# Nanobody design against 7,8-dihydroneopterin aldolase

Target, a bacterial 7,8-dihydroneopterin aldolase: MDKILMKGMQFYGYHGVLQEEQILGQPFIIDIELYLPLSGAGINDSIDQTVHYGMVYEDVKAIVETRRFDLIEALAETIATEVLLNYPIVEEIKVQIQKPQAPVKGIFSYMGVEITRKR

Starting nanobody (VHH): QVQLQESGGGLVQPGGSLRLSCAASGRTDDALYMSWFRQAPGKEREFVAVAVWGGRFTFYADSVQGRFTVSRDDAKNTVYLQMNSLKPEDTAVYYCAILGWESADKLRAYWGQGTQVTVSS

Numbering runs sequentially along each chain, not by an antibody scheme. All structures and effects are computed, and none has experimental confirmation.

The target site includes a helical patch (Glu20, Ile23, Leu24), a strand surface (Gln10, Tyr12, Pro27) and a loop running from Gln101 to Lys105. Initially, the binder's CDR3 and framework surround target Leu24, its CDR2 covers the strands, and its Trp101 lies against the loop. Each trial modifies the best design so far, called the parent.

## CDR1 and its surroundings

Trial 1. With p.Tyr33Trp + p.Phe59Val + p.Ala97Glu + p.Leu107Glu installed, the nanobody is predicted to be a far inferior binder. In the parent, binder Tyr33 rests on target Gln101, Phe59 on target residues 10 to 12, and Leu107 on target Pro103, while Ala97 grazes target Leu24. The variant has no reliable modelled placement. Putting carboxylates beside nonpolar surfaces may be costly, but no change can be singled out.

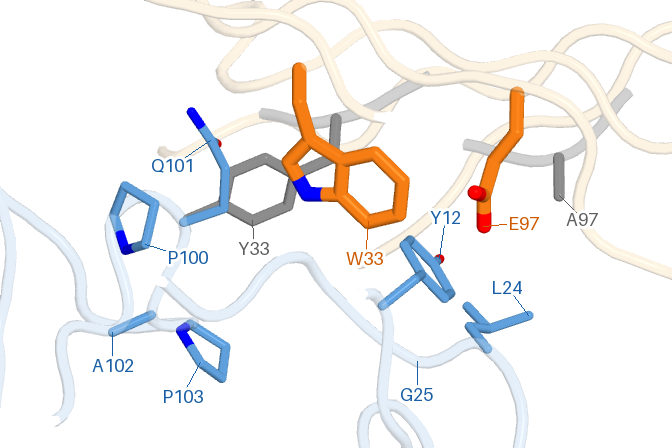
Binder p.Tyr33Trp and p.Ala97Glu near target Leu24 and Gln101, with old side chains gray, new ones orange and target residues blue. In every panel, a dashed line is a polar contact in that particular model; the text goes by what most predictions agree on, which may be fewer bonds.

Trial 2. The interaction made by the p.Tyr33Lys variant loses predicted strength against the parent. A flexible, positively charged chain replaces the CDR1 ring that lay on target Gln101. Lysine may suit this spot poorly, though the complex is too uncertain to show why.

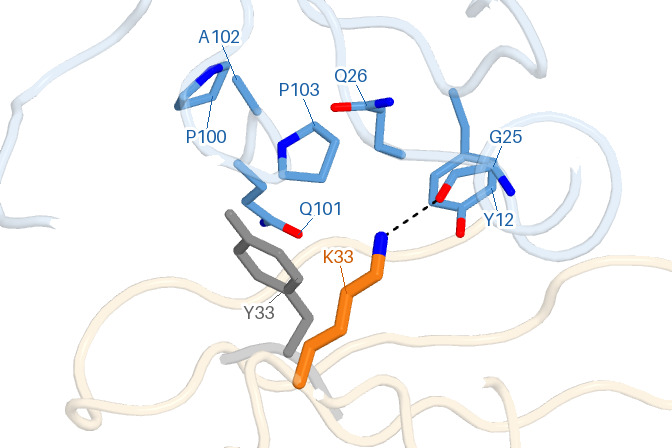
Binder p.Tyr33Lys near target Tyr12, Gly25 and Gln101.

## CDR3 at the helix and loop

Trial 3. The binder is altered by p.Ala109Ile, and its modelled grip on the target tightens. Alanine at this CDR3 position reaches only target Leu24, whereas isoleucine also meets Ile23 and Glu20. The larger hydrophobic side chain probably buries more of the helix surface. This variant becomes the parent.

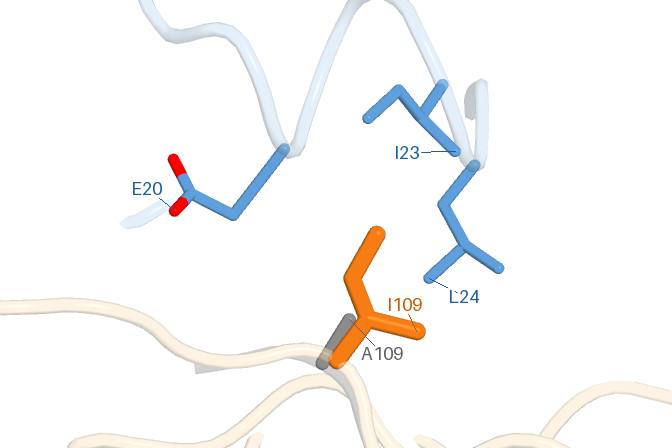
Binder p.Ala109Ile with target Glu20, Ile23 and Leu24.

Trial 4. The prediction for p.Tyr33Asp + p.Trp101Tyr is essentially unaltered binding. In this parent, binder Tyr33 touches target Leu24 and Gln101 and hydrogen-bonds to the Gly25 backbone; aspartate only brushes Gln101. Binder Tyr101 keeps tryptophan's packing on target Val104 and Lys105, and swaps packing on Pro103 for hydrogen bonds to the Pro103 and Lys105 backbone. Elsewhere, binder Trp53 gains target Ile107 and binder Leu99 loses target Leu24. Gains and losses may cancel, and the parent stays.

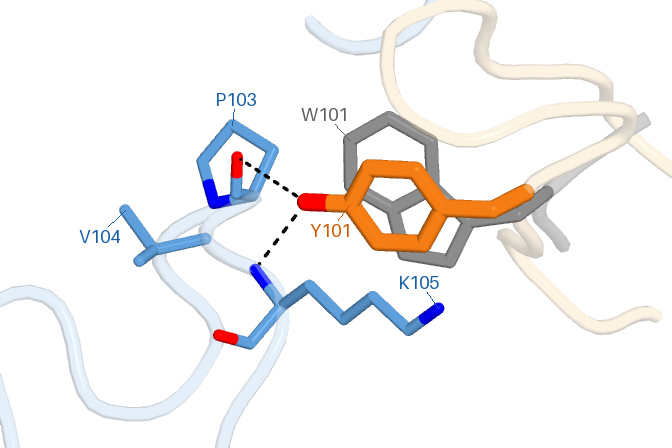
Binder p.Trp101Tyr with target Pro103, Val104 and Lys105.

## Around target Leu24, Gln101 and Lys105

Trial 5. Mutant p.Leu32Tyr + p.Ser35Tyr + p.Val52Tyr + p.Gly100Leu shows enhanced computed binding. Binder Ser35, in CDR1, has no lasting contact, but Tyr35 reaches target Leu24 and hydrogen-bonds to target Gln101. Binder Tyr32 gives up leucine's packing on target Pro103 and just skims Val104 and Phe108. In CDR2, Tyr52 loses valine's contact with target Gln101, and binder position 100 stays off the target. Binder Tyr33 loses target Leu24 and Gly25, and binder Phe57 loses target Pro100. Tyr35 has the clearest new contacts, although this trial cannot assign credit. All four changes carry forward.

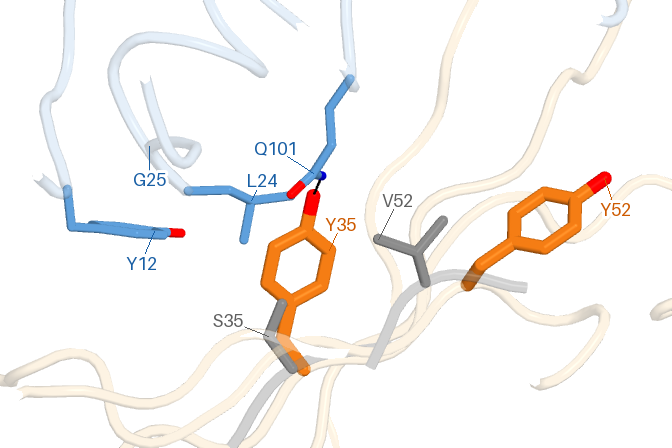
Binder p.Ser35Tyr and p.Val52Tyr with target Tyr12, Leu24, Gly25 and Gln101.

Trial 6. After p.Ser103Asp, the modelled interface is plausibly as stable as before. Both side chains at this CDR3 position only graze target Lys105. No salt bridge appears, so opposite charges at this edge seem to offer little. The parent keeps serine.

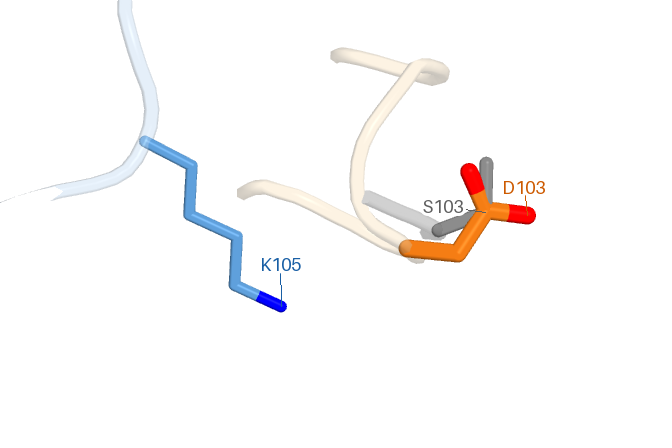
Binder p.Ser103Asp beside target Lys105.

Trial 7. With p.Tyr35Val installed, the nanobody is expected to be an inferior binder. Valine still touches target Leu24 but cannot hydrogen-bond to Gln101. Binder Tyr52 picks up target Gln101, while binder Phe57 loses target Pro27. This single change shows that the model prefers tyrosine here, perhaps for its bulk, its hydroxyl or both.

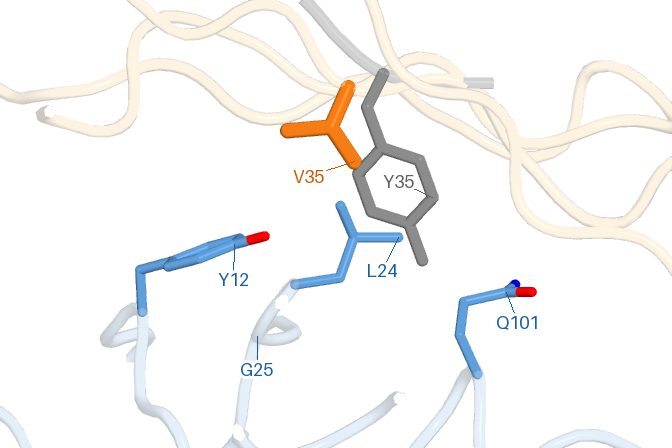
Binder p.Tyr35Val with target Tyr12, Leu24, Gly25 and Gln101.

Trial 8. The interaction made by the p.Tyr35Met + p.Ala97Val variant is computed to be weaker than the parent's. Methionine also keeps target Leu24 and forfeits the bond to Gln101. Binder Val97 packs against target Leu24, which alanine hardly reaches. More aliphatic contact apparently does not make up for the tyrosine, though valine could have a cost of its own. The parent stays.

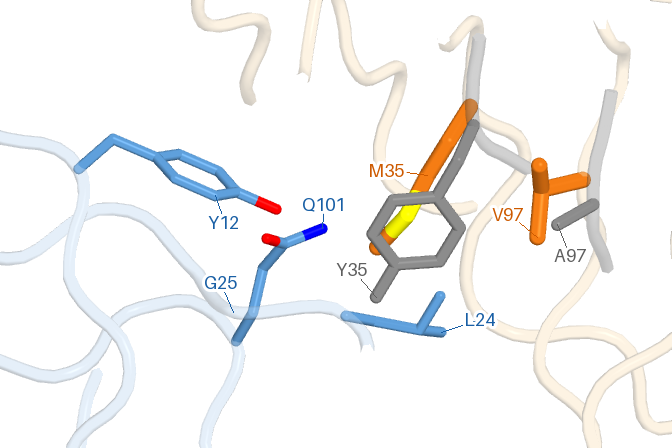
Binder p.Tyr35Met and p.Ala97Val with target Tyr12, Leu24 and Gln101.

## CDR2 and the strand surface

Trial 9. The binder is altered by p.Tyr32Leu + p.Phe57Leu + p.Phe59Tyr + p.Leu99Val, and its predicted grip loosens greatly. Binder Tyr59 keeps target Gln10 and Pro27 but loses phenylalanine's contacts with Phe11 and Tyr12. Binder Leu57 leaves target Pro27 and only skims Pro100, Leu32 has no lasting contact, and the shorter Val99 keeps target Leu24 but not Glu20. The bond from binder Tyr35 to target Gln101 also disappears. Packing thins on both strands and helix, so the cost may be shared. None of the changes is kept.

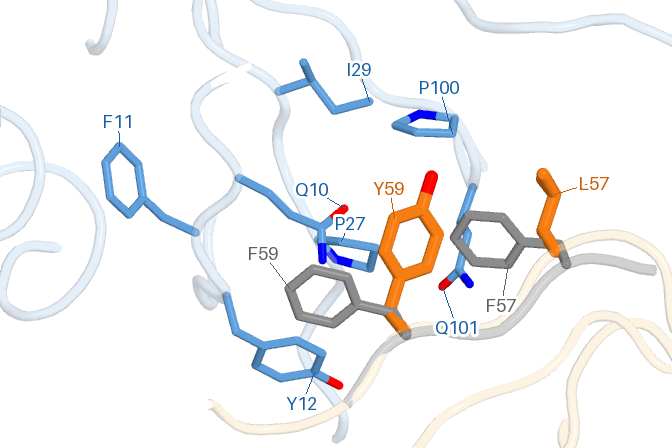
Binder p.Phe59Tyr and p.Phe57Leu with target Gln10, Tyr12, Pro27 and Pro100.

Trial 10. The prediction for p.Tyr33Ala + p.Phe57Gly is improved binding. Binder Tyr33 rested on target Gln101 and Phe57 on target Pro27, and neither small replacement holds a contact. Instead, binder Tyr32 now hydrogen-bonds to the target Gln101 backbone and packs on Pro103, while binder Tyr52 settles against target Gln101. Removing the rings may leave room for their neighbors to fit the loop. Binder Tyr35 loses its bond to target Gln101, so that bond is evidently dispensable here. Both changes enter the parent.

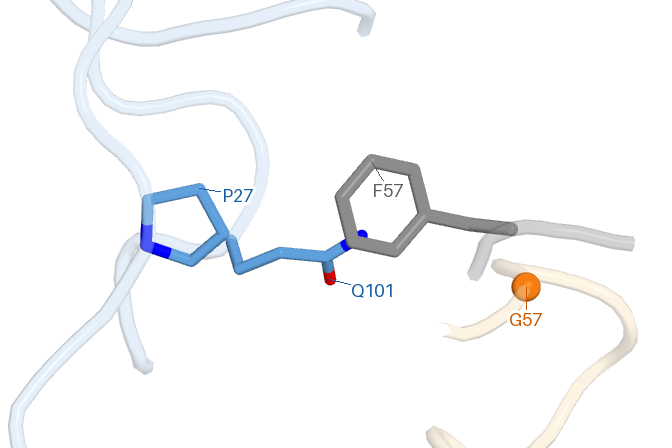
Binder p.Phe57Gly with target Pro27 and Gln101.

## Binder position 52 and the Gln101 loop

Trial 11. Mutant p.Tyr35Asp + p.Tyr52Leu shows greatly diminished computed binding. Binder Asp35 trades packing on target Leu24 for a hydrogen bond to Tyr12. Binder Leu52 keeps target Gln101 and adds Pro100. Binder Ala33 gains target Gln101, but binder Phe59 shifts from target Tyr12 to Ile29, and binder Arg56 loses the hydrogen bonds it makes to target Gln101 in the parent. A carboxylate is probably a poor substitute for a ring beside target Leu24, though either change could cause the rearrangement. The parent stays.

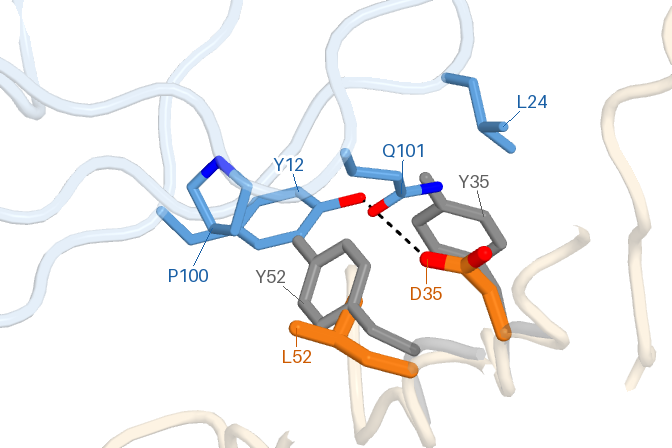
Binder p.Tyr52Leu and p.Tyr35Asp with target Tyr12, Leu24, Pro100 and Gln101, the old binder overlaid on the new pose.

Trial 12. After p.Tyr52Arg + p.Phe59Ile, the modelled interface is plausibly far less stable. Binder Arg52 still lies on target Gln101, while Ile59 keeps target Gln10 and Pro27 but misses Tyr12, perhaps for want of a flat ring. Binder Tyr35 regains its bond to target Gln101, yet Arg56 loses its own and Tyr32 leaves target Pro103. Both changes are dropped.

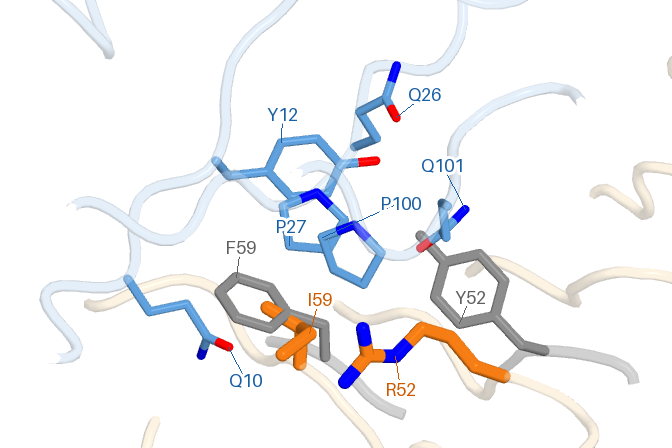
Binder p.Phe59Ile and p.Tyr52Arg with target Gln10, Tyr12, Pro27 and Gln101.

Trial 13. With p.Tyr52Gln + p.Leu99Phe installed, the nanobody is predicted to be a far inferior binder. The direct contacts do not explain this, since binder Gln52 retains target Gln101 and Phe99 retains target Glu20 and Leu24. However, binder Tyr32 again leaves target Pro103, and binder Arg56 exchanges its bonds to target Gln101 for one to the Phe108 backbone. Tyr52 may help position these neighbors against the loop. The parent stays.

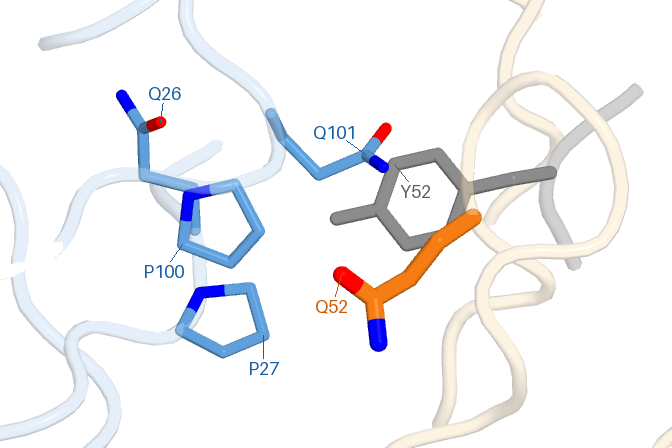
Binder p.Tyr52Gln with target Gln26, Pro27, Pro100 and Gln101.

Trial 14. The interaction made by the p.Tyr35Arg + p.Tyr52His + p.Trp101Phe + p.Ile109Val variant loses much predicted strength against the parent. Binder Arg35 keeps target Leu24 and adds hydrogen bonds to Tyr12 and the Gly25 backbone. Binder His52 and Phe101 preserve their predecessors' loop contacts, while Val109 falls short of target Ile23. Binder Gly57 gains a backbone bond to target Gln101 as Arg56 loses its side-chain bond. The new polar contacts may not repay the burial of a charge and the smaller rings. Nothing is carried forward.

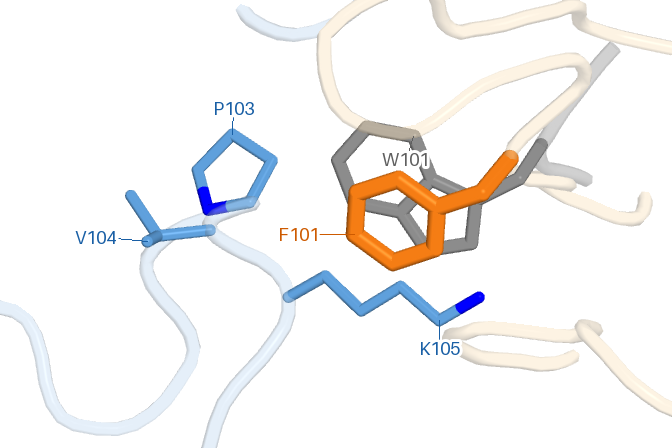
Binder p.Trp101Phe with target Pro103, Val104 and Lys105.

## Across the helix and strands

Trial 15. The binder is altered by p.Tyr35Arg + p.Tyr52His + p.Ala97Leu + p.Ile109Pro, and its modelled grip loosens greatly. Binder Arg35 again bonds to target Tyr12 and Gly25 but now leaves Leu24, and His52 stays on target Gln101. Binder Leu97 reaches target Leu24, whereas Pro109 all but abandons the helix and Leu99 loses target Glu20. Binder Arg56 loses its bonds to target Gln101. A new salt bridge from binder Asp30 to target Lys105 apparently cannot offset these losses, and the parent stays.

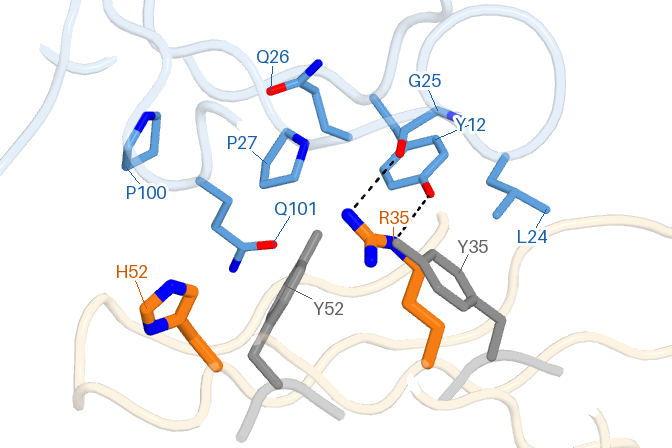
Binder p.Tyr35Arg and p.Tyr52His with target Tyr12, Leu24, Gly25 and Gln101.

Trial 16. The prediction for p.Tyr52Arg + p.Phe59Asn is severely impaired binding. Binder Arg52 adds target Pro27 to its Gln101 contact, and Asn59 keeps target Tyr12 and Pro27 but loses Gln10. Binder Tyr32 gains a bond to target Gln101 while losing Pro103 and the Ala102 backbone. Binder Asp30 pairs with target Lys105, and binder Arg56 bonds to the target Gly106 backbone. As in trial 12, polar gains seem not to replace the two aromatic rings. Neither change is kept.

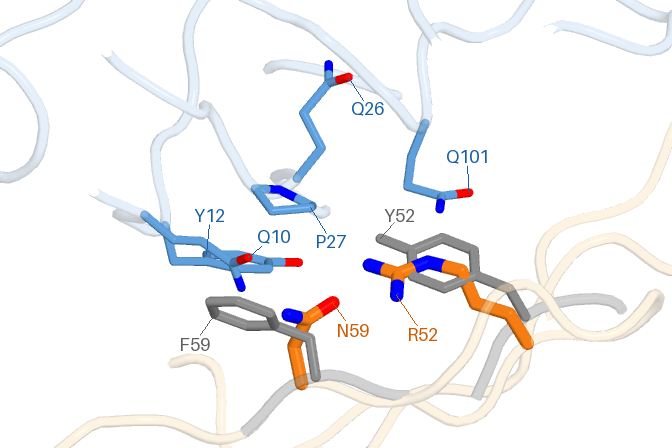
Binder p.Phe59Asn and p.Tyr52Arg with target Gln10, Tyr12, Pro27 and Gln101.

Trial 17. Mutant p.Ile109Tyr shows roughly preserved computed binding. Tyrosine covers target Glu20, Ile23 and Leu24 as isoleucine does, suggesting that coverage matters more than exact shape. Binder Asp30 gains the salt bridge to target Lys105, and binder Tyr32 loses target Pro103. The parent keeps isoleucine.

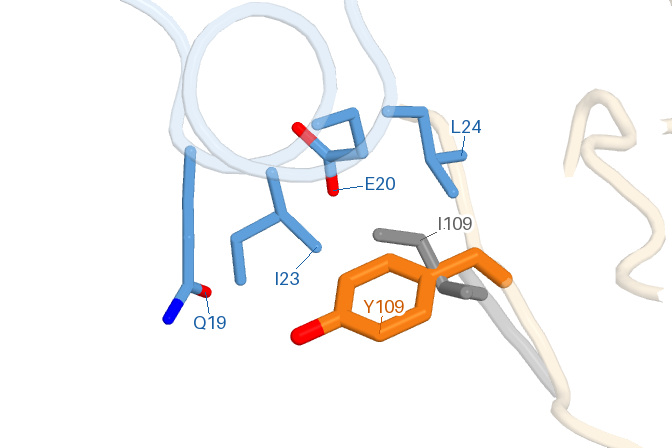
Binder p.Ile109Tyr with target Gln19, Glu20, Ile23 and Leu24.

## The resulting interface

The best design comes from trial 10 and carries p.Leu32Tyr + p.Tyr33Ala + p.Ser35Tyr + p.Val52Tyr + p.Phe57Gly + p.Gly100Leu + p.Ala109Ile. It is predicted to bind far better than the start, through a confidently modelled interface.

Final sequence: QVQLQESGGGLVQPGGSLRLSCAASGRTDDAYAMYWFRQAPGKEREFVAVAYWGGRGTFYADSVQGRFTVSRDDAKNTVYLQMNSLKPEDTAVYYCAILLWESADKLRIYWGQGTQVTVSS

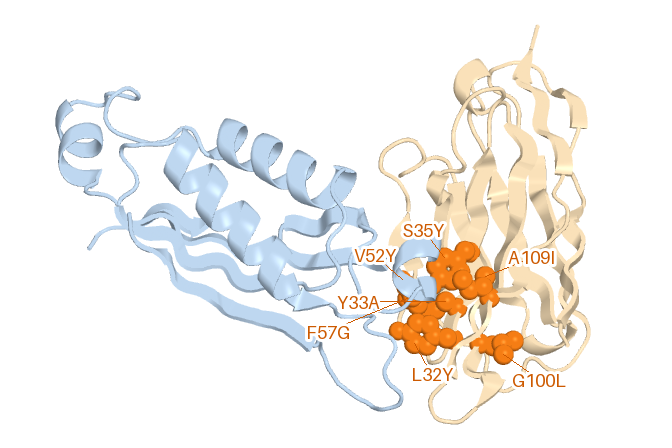
The final complex, with the target pale blue, the binder pale orange and side chains that differ from the start as orange spheres.

## What the target wants

At the helix, the predictions favor hydrophobic cover of target Leu24, supplied by binder Tyr35, Phe37, Leu99, Ile109 and Trp111. Position 109 does best with a side chain that also reaches target Ile23, whether isoleucine or tyrosine. At position 35, tyrosine outperforms valine, and every other replacement tried belongs to a poorer design.

On the strands, the favored design places binder Phe47 and Phe59 against target Tyr12, with Phe59 also spanning Gln10 and Pro27. At the target loop, binder Tyr32 bonds to the Gln101 and Ala102 backbone, Tyr52 and Arg56 hold Gln101, and Trp101 covers Pro103 to Lys105. Small residues at binder positions 33 and 57, tested together, appear to help this fit. Binder Asp62 forms a salt bridge with target Lys61 but was never varied.

The predictions argue against lysine at binder position 33, charged residues at 35, and replacing Tyr52 or Phe59, although only the first was tested alone. They favor keeping aromatic and hydrophobic packing over trading it for extra hydrogen bonds or a salt bridge to target Lys105.